# Designing a minibinder against ParE toxin

The target was the ParE toxin of a type II toxin-antitoxin system, parDE, from Bacteroidota.

Target sequence: MTFKLIIKEEAQLEIIEAFLYYEEKKVGLGGSFLDHLDSYFKWIKNYPFHFSEKRKPFREAVIKRFPYLIIYEVLENEVIVYSVFNTWQNPKSKLSR

Starting binder: MSKPFKKLQKLFEELAKDGTYDDQLKVLRIIAEIRELPKGEGLSEAEYEKLRRFLRILREAVREDRDKSLKKVAKIFSEELEKIE

Folding the sequences together gives this model.
């Protein structure tokens, strides 16, 4: 049974900013970022416990080729993505609310 | 407004209303698609430059709003897109 994937608003906004940044750098790079991100979302939805808990209860998936982490939690049958975090930022700001 | 921009306008209006990731993904994919159109097929040189400016303004808006919400960002997208006219 696949989990339900929930992308929180703050993660949605981070994805928009990242897309616009890469697309400004090079035509098609924003799309490539989305392709990689979508692949990770599909993987996490199907295998939510695959990536380790780095800071309980949060799990981190490192996006290959882009300096971003997917920060998520598994609650019951839901995968909740809180952030798509740029690793060039201060680590302490990862889940600041 | 050209055909791709009209589609984008409608998608921004939907994003501003309900704000799902699926709606957002549609918007971002259309922006990428418009940018990949061959020169002379979709965008004039003037339209291309307006699109570049539009994307920069959007990125700055997303980065700078301390009380960011998807609804606000989507509204800014829609308002800036109307100026490309």
């Amino acid at each position: 049974m696949t989990f339900k994937l929930i992308i929180k608003e703050e993660a949605q906004l981070e994805i928009i900013e990242a897309f616009l940044y890469y697309e400004e750098k090079k035509v098609g790079l924003g799309g490539s970022f989305l392709d990689h991100l979508d692949s990770y979302f599909k993987w996490i939805k199907n295998y939510p416990f695959h990536f380790s808990e780095k800071r309980k209860p949060f799990r981190e998936a490192v996006i290959k080729r882009f300096p971003y982490l997917i920060i998520y939690e598994v609650l019951e049958n839901e995968v909740i993505v809180y952030s798509v975090f740029n690793t060039w930022q201060n680590p302490k700001s990862k889940l600041s609310r | 407004m050209s055909k791709p921009f009209k589609k984008l306008q409608k998608l921004f209006e939907e994003l501003a209303k309900d704000g799902t990731y699926d709606d957002q993904l549609k918007v971002l994919r259309i922006i990428a698609e418009i940018r990949e159109l061959p020169k002379g097929e979709g965008l004039s040189e003037a339209e291309y430059e307006k699109l570049r400016r539009f994307l920069r303004i959007l990125r700055e808006a997303v980065r700078e709003d301390r009380d960011k919400s998807l609804k606000k960002v989507a509204k800014i997208f829609s308002e800036e897109l109307e100026k490309i006219e």

All structures and changes in binding described here were computed, not measured.

## Helix 3 and the turn into helix 4

The first candidate, L58R with S69D, was predicted to bind far less tightly than the starting binder, our initial template. Binder L58 had grazed target L20, and S69 target E9 and L13. Neither replacement held a contact, and the binder docked differently, perhaps because charges suited those leucines poorly.

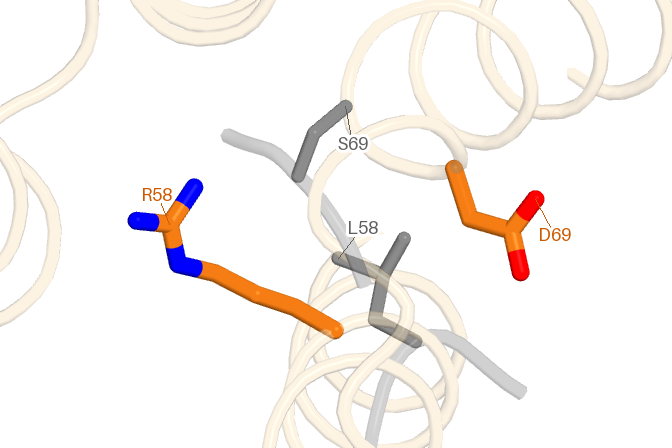
L58R and S69D, with the old binder overlaid on the new pose, old side chains gray and new ones orange; target residues, otherwise blue, are too distant to appear. In every panel, a dashed line is a polar contact in that particular model; the discussion ignores those that don't recur across predictions.

What R63K with R66K did, basically, was boost predicted binding. Position 63 let go of target E17, while position 66, previously unengaged, settled against target E10. Both mutations conserved charge, so side-chain shape may have mattered, though neither could be credited alone. This candidate became the template.

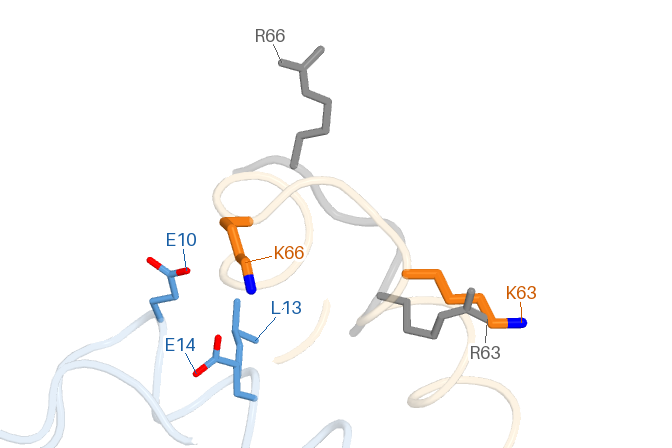
R63K and R66K near target E10, L13 and E14, with the old binder overlaid on the new pose.

## Helix 2 and its flanking contacts

Introduced together, R35Q and R59I severely compromised predicted affinity. The binder's arginines had formed salt bridges with target E23 and E24, which neutral side chains cannot do. That was a plausible cause, but no reliable pose emerged to confirm it.

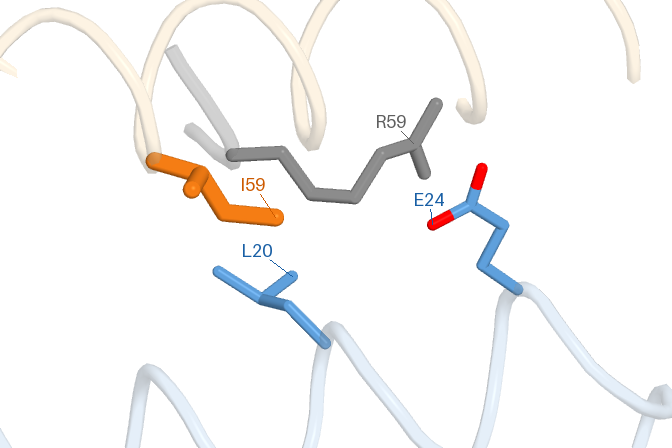
R59I beside target L20 and E24, with the variant overlaid on the earlier pose.

The complex carrying Y21F and R35F was predicted to be much weaker than the template's. Binder F21 kept the tyrosine's contacts with target Q12, I15 and I16. F35 still lay against target V27 but lost the salt bridge to E23, making it the likelier culprit.

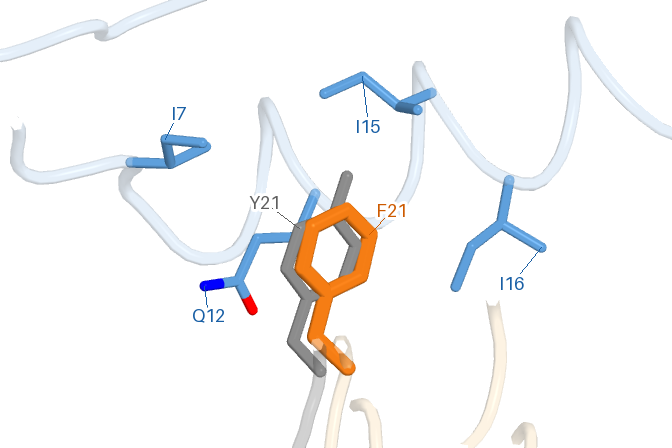
Y21F among target I7, Q12, I15 and I16.

What Y21D with R35A did was sharply reduce modelled binding. An aromatic ring resting on target Q12, I15 and I16 gave way to a carboxylate near target E9, while binder A35 hardly reached target E23 and V27. The pose shifted, probably reflecting repulsion, lost packing and the missing salt bridge.

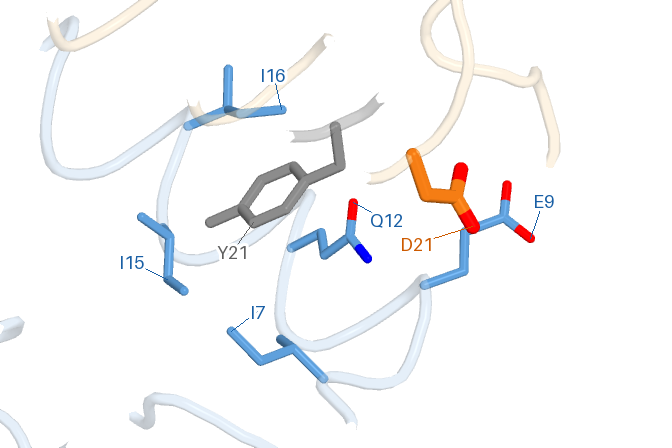
Y21D with target I7, E9, Q12, I15 and I16.

Placed in the binder, L28W and A32P gave a far lower computed affinity. Both kept their contacts around target F19, with W28 adding target L20 and P32 adding target E23, but binder R35 lost its salt bridge. Tryptophan may have crowded the interface, and proline, lacking an amide hydrogen, may have distorted helix 2.

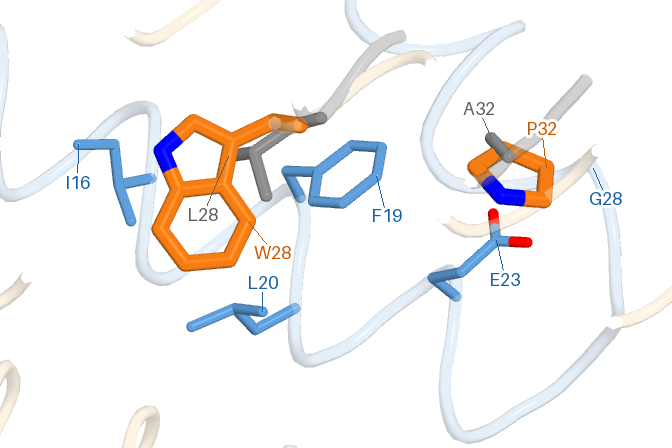
L28W and A32P against target I16, F19, L20 and E23.

The candidate with Y21N and R35F was expected to bind far less tightly than the template. It had no trustworthy pose, so I could only infer that asparagine was too small and polar to cover target I15 and I16, and that losing the charge opposite target E23 hurt again.

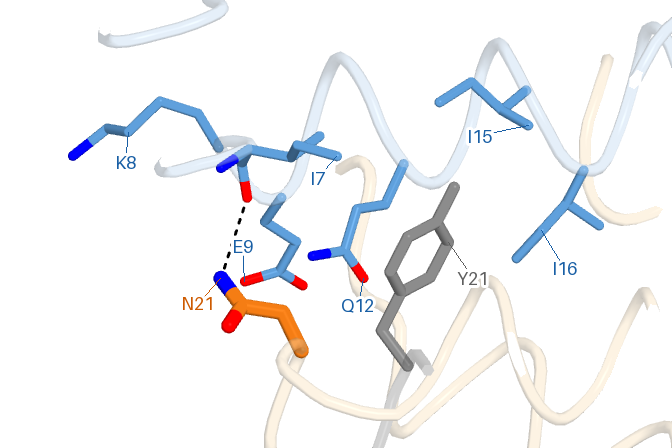
Y21N near target I7, E9, Q12, I15 and I16.

Pairing Y21F with L70F cut predicted binding steeply. Binder F21 retained the ring's contacts and added target I7. F70, however, left target E9 and L13 for I16, and binder K66 came off target E10. The larger ring seemed a poor fit at the leucine's site.

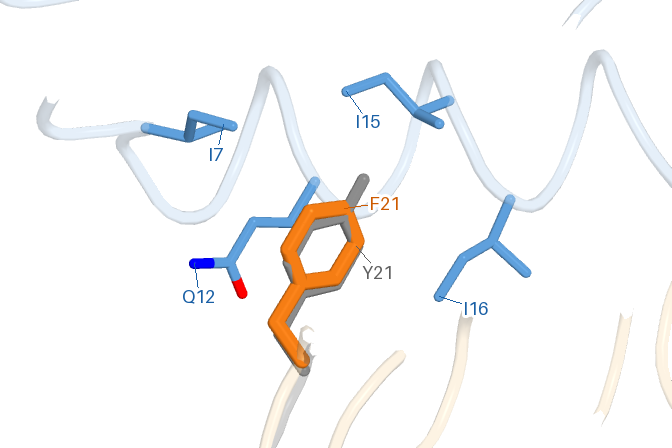
Y21F beside target I7, Q12, I15 and I16.

With L28K and L70Y introduced, computed affinity was badly compromised. The binder's L28 had rested on target I16 and F19, and its L70 on target E9 and L13. The variant could not be placed with confidence, but burying lysine against that hydrophobic pair would probably be costly.

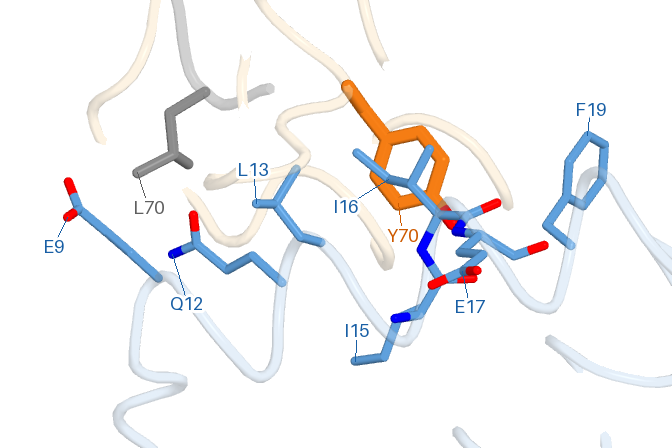
L70Y near target E9, Q12, L13 and I16, with the variant overlaid on the earlier pose.

The complex with L28H and L55Q was modelled as far weaker than the template's. Again there was no dependable pose. Both mutations put polar groups where binder leucines had covered target I16, F19 and L20, suggesting that this strip needed nonpolar partners.

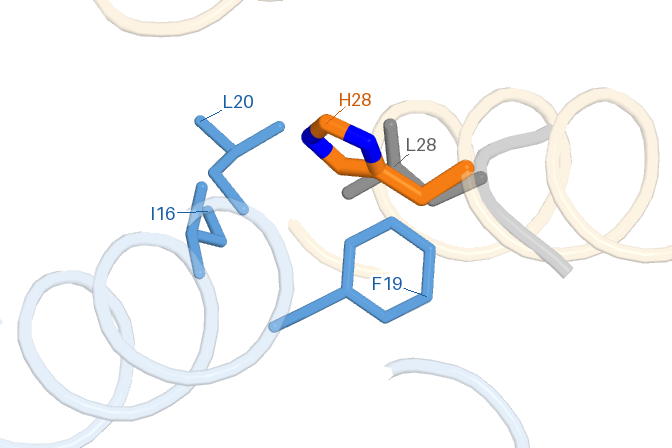
L28H with target I16, F19 and L20.

What E36L with R59D did was greatly reduce predicted binding. The binder adopted another pose, with position 36 moving from target V27 and G28 to L20 and E23. Binder D59 held no contact, plausibly because an acid would repel target E24, the arginine's former partner.

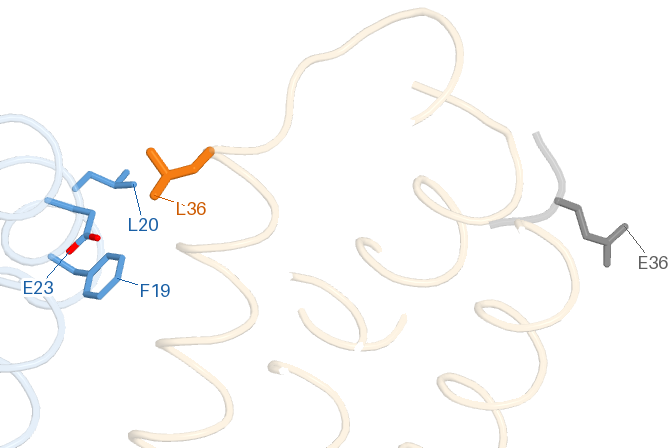
E36L near target F19, L20 and E23, with the old binder overlaid on the new pose.

Built into the template, Y21L and R35W gave a much poorer predicted affinity. No convincing pose was available to explain it. Leucine removed the ring lying on target I15 and I16, and tryptophan, like every replacement so far at binder position 35, offered target E23 no positive charge.

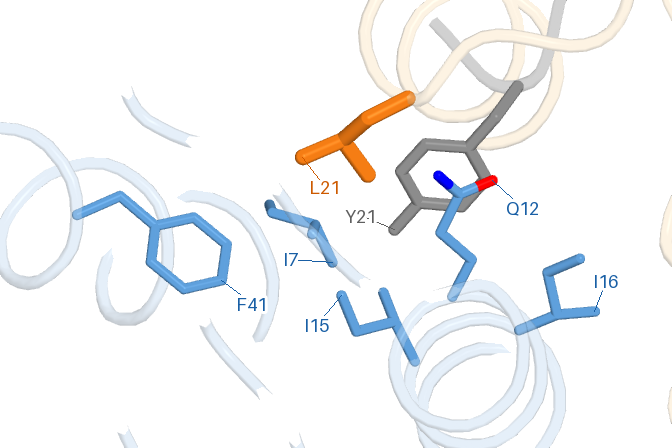
Y21L among target I7, Q12, I15, I16 and F41.

The candidate carrying Y21F and S44T was predicted to bind more tightly than the template, and replaced it. Binder F21 added target I7 to Q12, I15 and I16, while binder L58 and V62 both gained target I16. Loop position 44 made no lasting contact before or after. Dropping the hydroxyl may have suited the isoleucine patch, although an indirect effect of S44T remained possible. This also pointed to R35F and L70F as the liabilities in the earlier Y21F pairs.

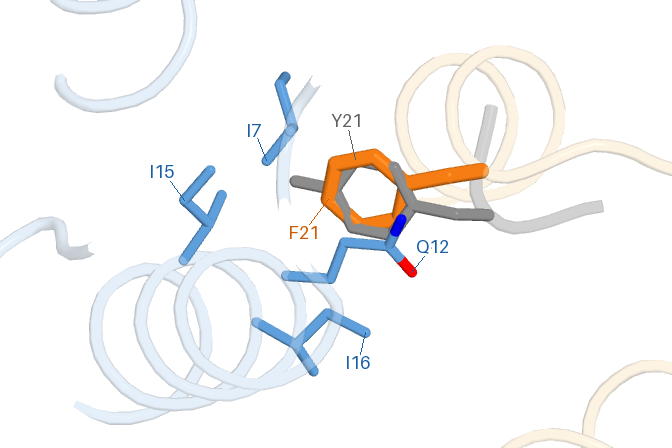
Y21F against target I7, Q12, I15 and I16.

## Around the target's V27 and G28 loop

The effect of A32D with E33K was to reduce modelled binding. Binder A32 had sat on target F19. Aspartate kept that contact and hydrogen-bonded to the backbone of target G31, but brought its charge near target E23. With binder position 33 still unengaged, repulsion seemed to outweigh the new bond.

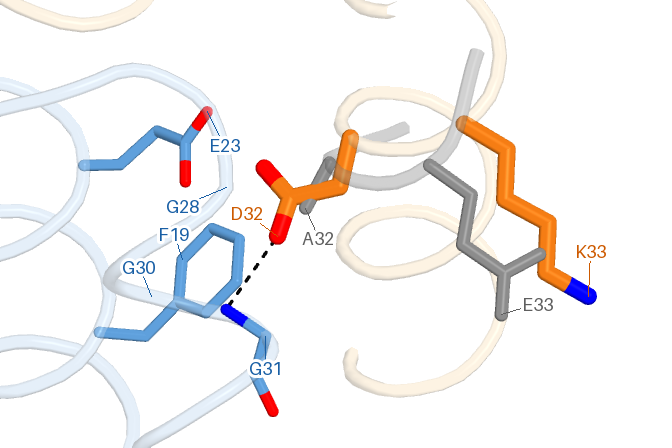
A32D and E33K with target F19, E23, G28 and G31.

Introduced together, E36K and V62A left predicted affinity greatly diminished. Binder E36 had leaned on target V27 and G28, and V62 on target I16, E17 and L20. Neither replacement held on, the pose shifted, and binder L55 and L58 also left target L20. Either mutation could have loosened this packing.

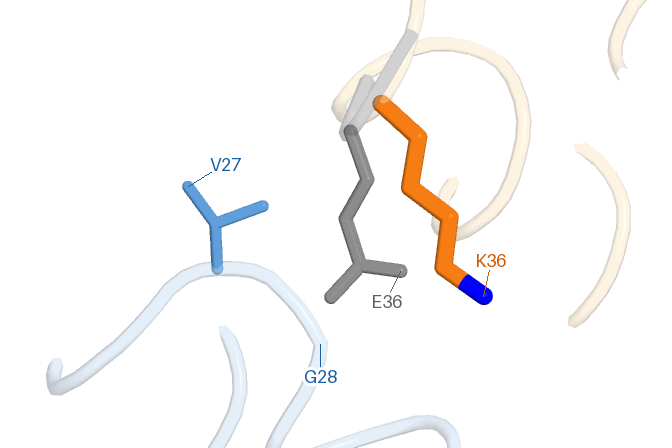
E36K beside target V27 and G28.

## The interface rim and hydrophobic center

The complex with D23N and D67L was predicted to be far weaker than the template's. Neither binder aspartate had held a target contact; N23 made none either, and L67 only brushed target L13. Binder L55 and L58 lost packing on target L20 and I16 respectively, for reasons the local contacts did not explain.

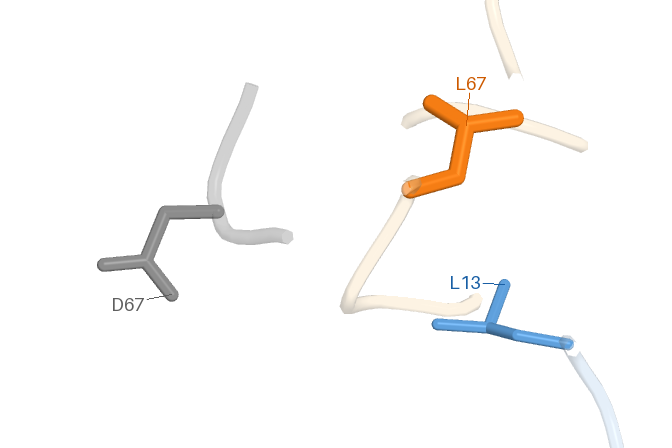
D67L near target L13, with the old binder overlaid on the new pose.

What D67L with V73A did was lower computed binding drastically. Binder L67 again just reached target L13, and A73 gave up the valine's light touch on target L13 and I16. The same helix 3 contacts disappeared, casting suspicion on the shared D67L, although it was never tested alone.

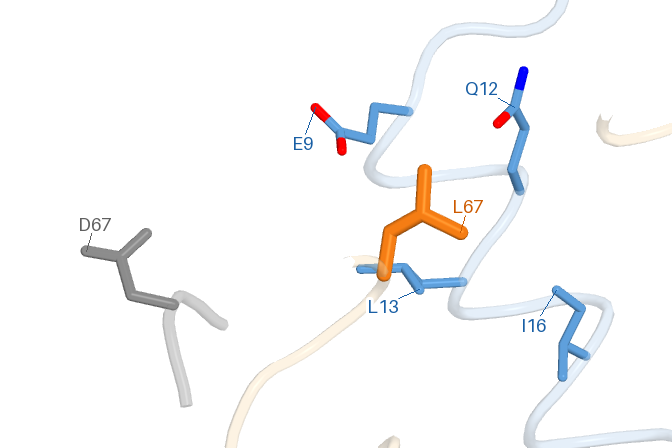
D67L with target E9, Q12, L13 and I16, with the old binder overlaid on the new pose.

Put into the binder, A32D and E36K compromised predicted affinity. D32 stayed on target F19 but again approached the like charge of E23, and K36 only skimmed target V27 and G28. Both A32D candidates thus argued against an acid here, though weaker loop packing may have contributed.

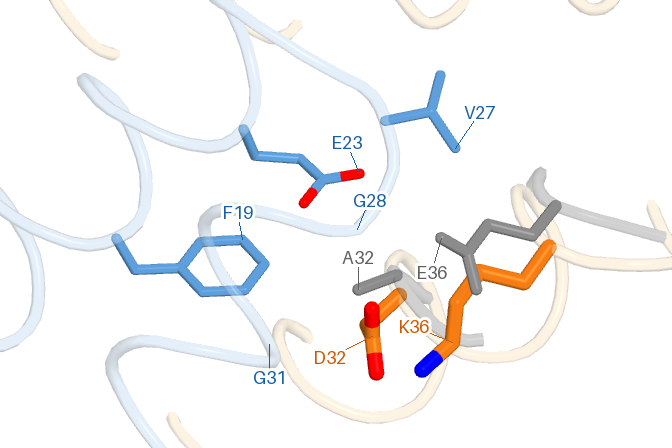
A32D and E36K with target F19, E23, V27 and G28.

The candidate with L58G and I76E was expected to bind far less tightly than the template. Glycine erased the leucine's packing on target I16 and L20 and may have destabilized helix 3. Binder position 76 engaged the target in neither form, so any effect there was probably indirect, through the fold.

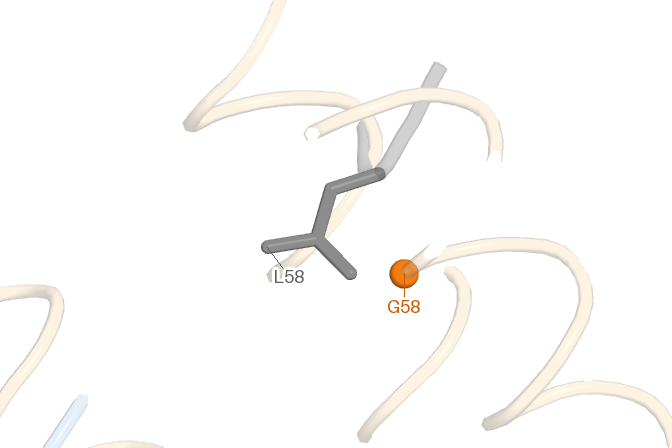
L58G, with the old binder overlaid on the new pose and no target residue near enough to draw.

## The whole interface

The best design carried Y21F, S44T, R63K and R66K. Its interface was confidently modelled, and it was predicted to bind far better than the start.

Final sequence: MSKPFKKLQKLFEELAKDGTFDDQLKVLRIIAEIRELPKGEGLTEAEYEKLRRFLRILREAVKEDKDKSLKKVAKIFSEELEKIE

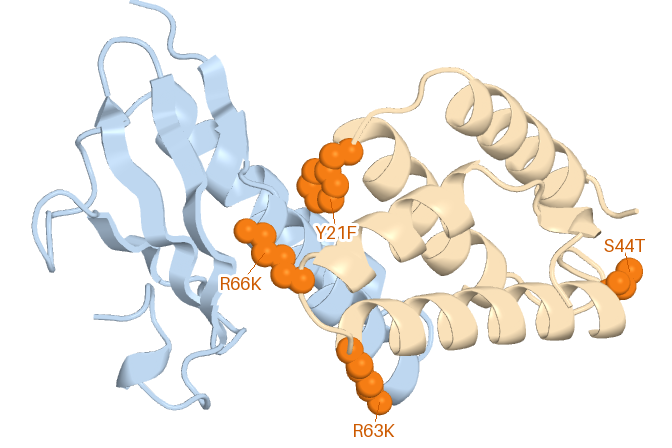
The final complex, with the target pale blue, the binder pale orange and the mutated side chains as orange spheres.

The predictions favored nonpolar cover for the target's exposed hydrophobic residues. On helix 2, that meant phenylalanine at binder position 21 against target I7, I15 and I16, leucine at 25 against target L34, and leucine at 28 with a small alanine at 32 against target F19. Aliphatic binder residues L55, L58 and V62 gathered around target L20, while binder L70 lay on target E9 and L13.

Around that center, the models favored positive charge facing the target's acids: binder R29, R35 and R59 paired with target D35, E23 and E24 respectively, and binder K66 rested on target E10. The target's V27 and G28 loop was met by binder E36.

Because mutations came in pairs, the preferences at single positions remained inferences. Taken together, the predictions argued against removing the binder's arginines at 35 and 59, placing acids at 21, 32 or 59, and making its central aliphatic side chains polar, smaller or much bulkier.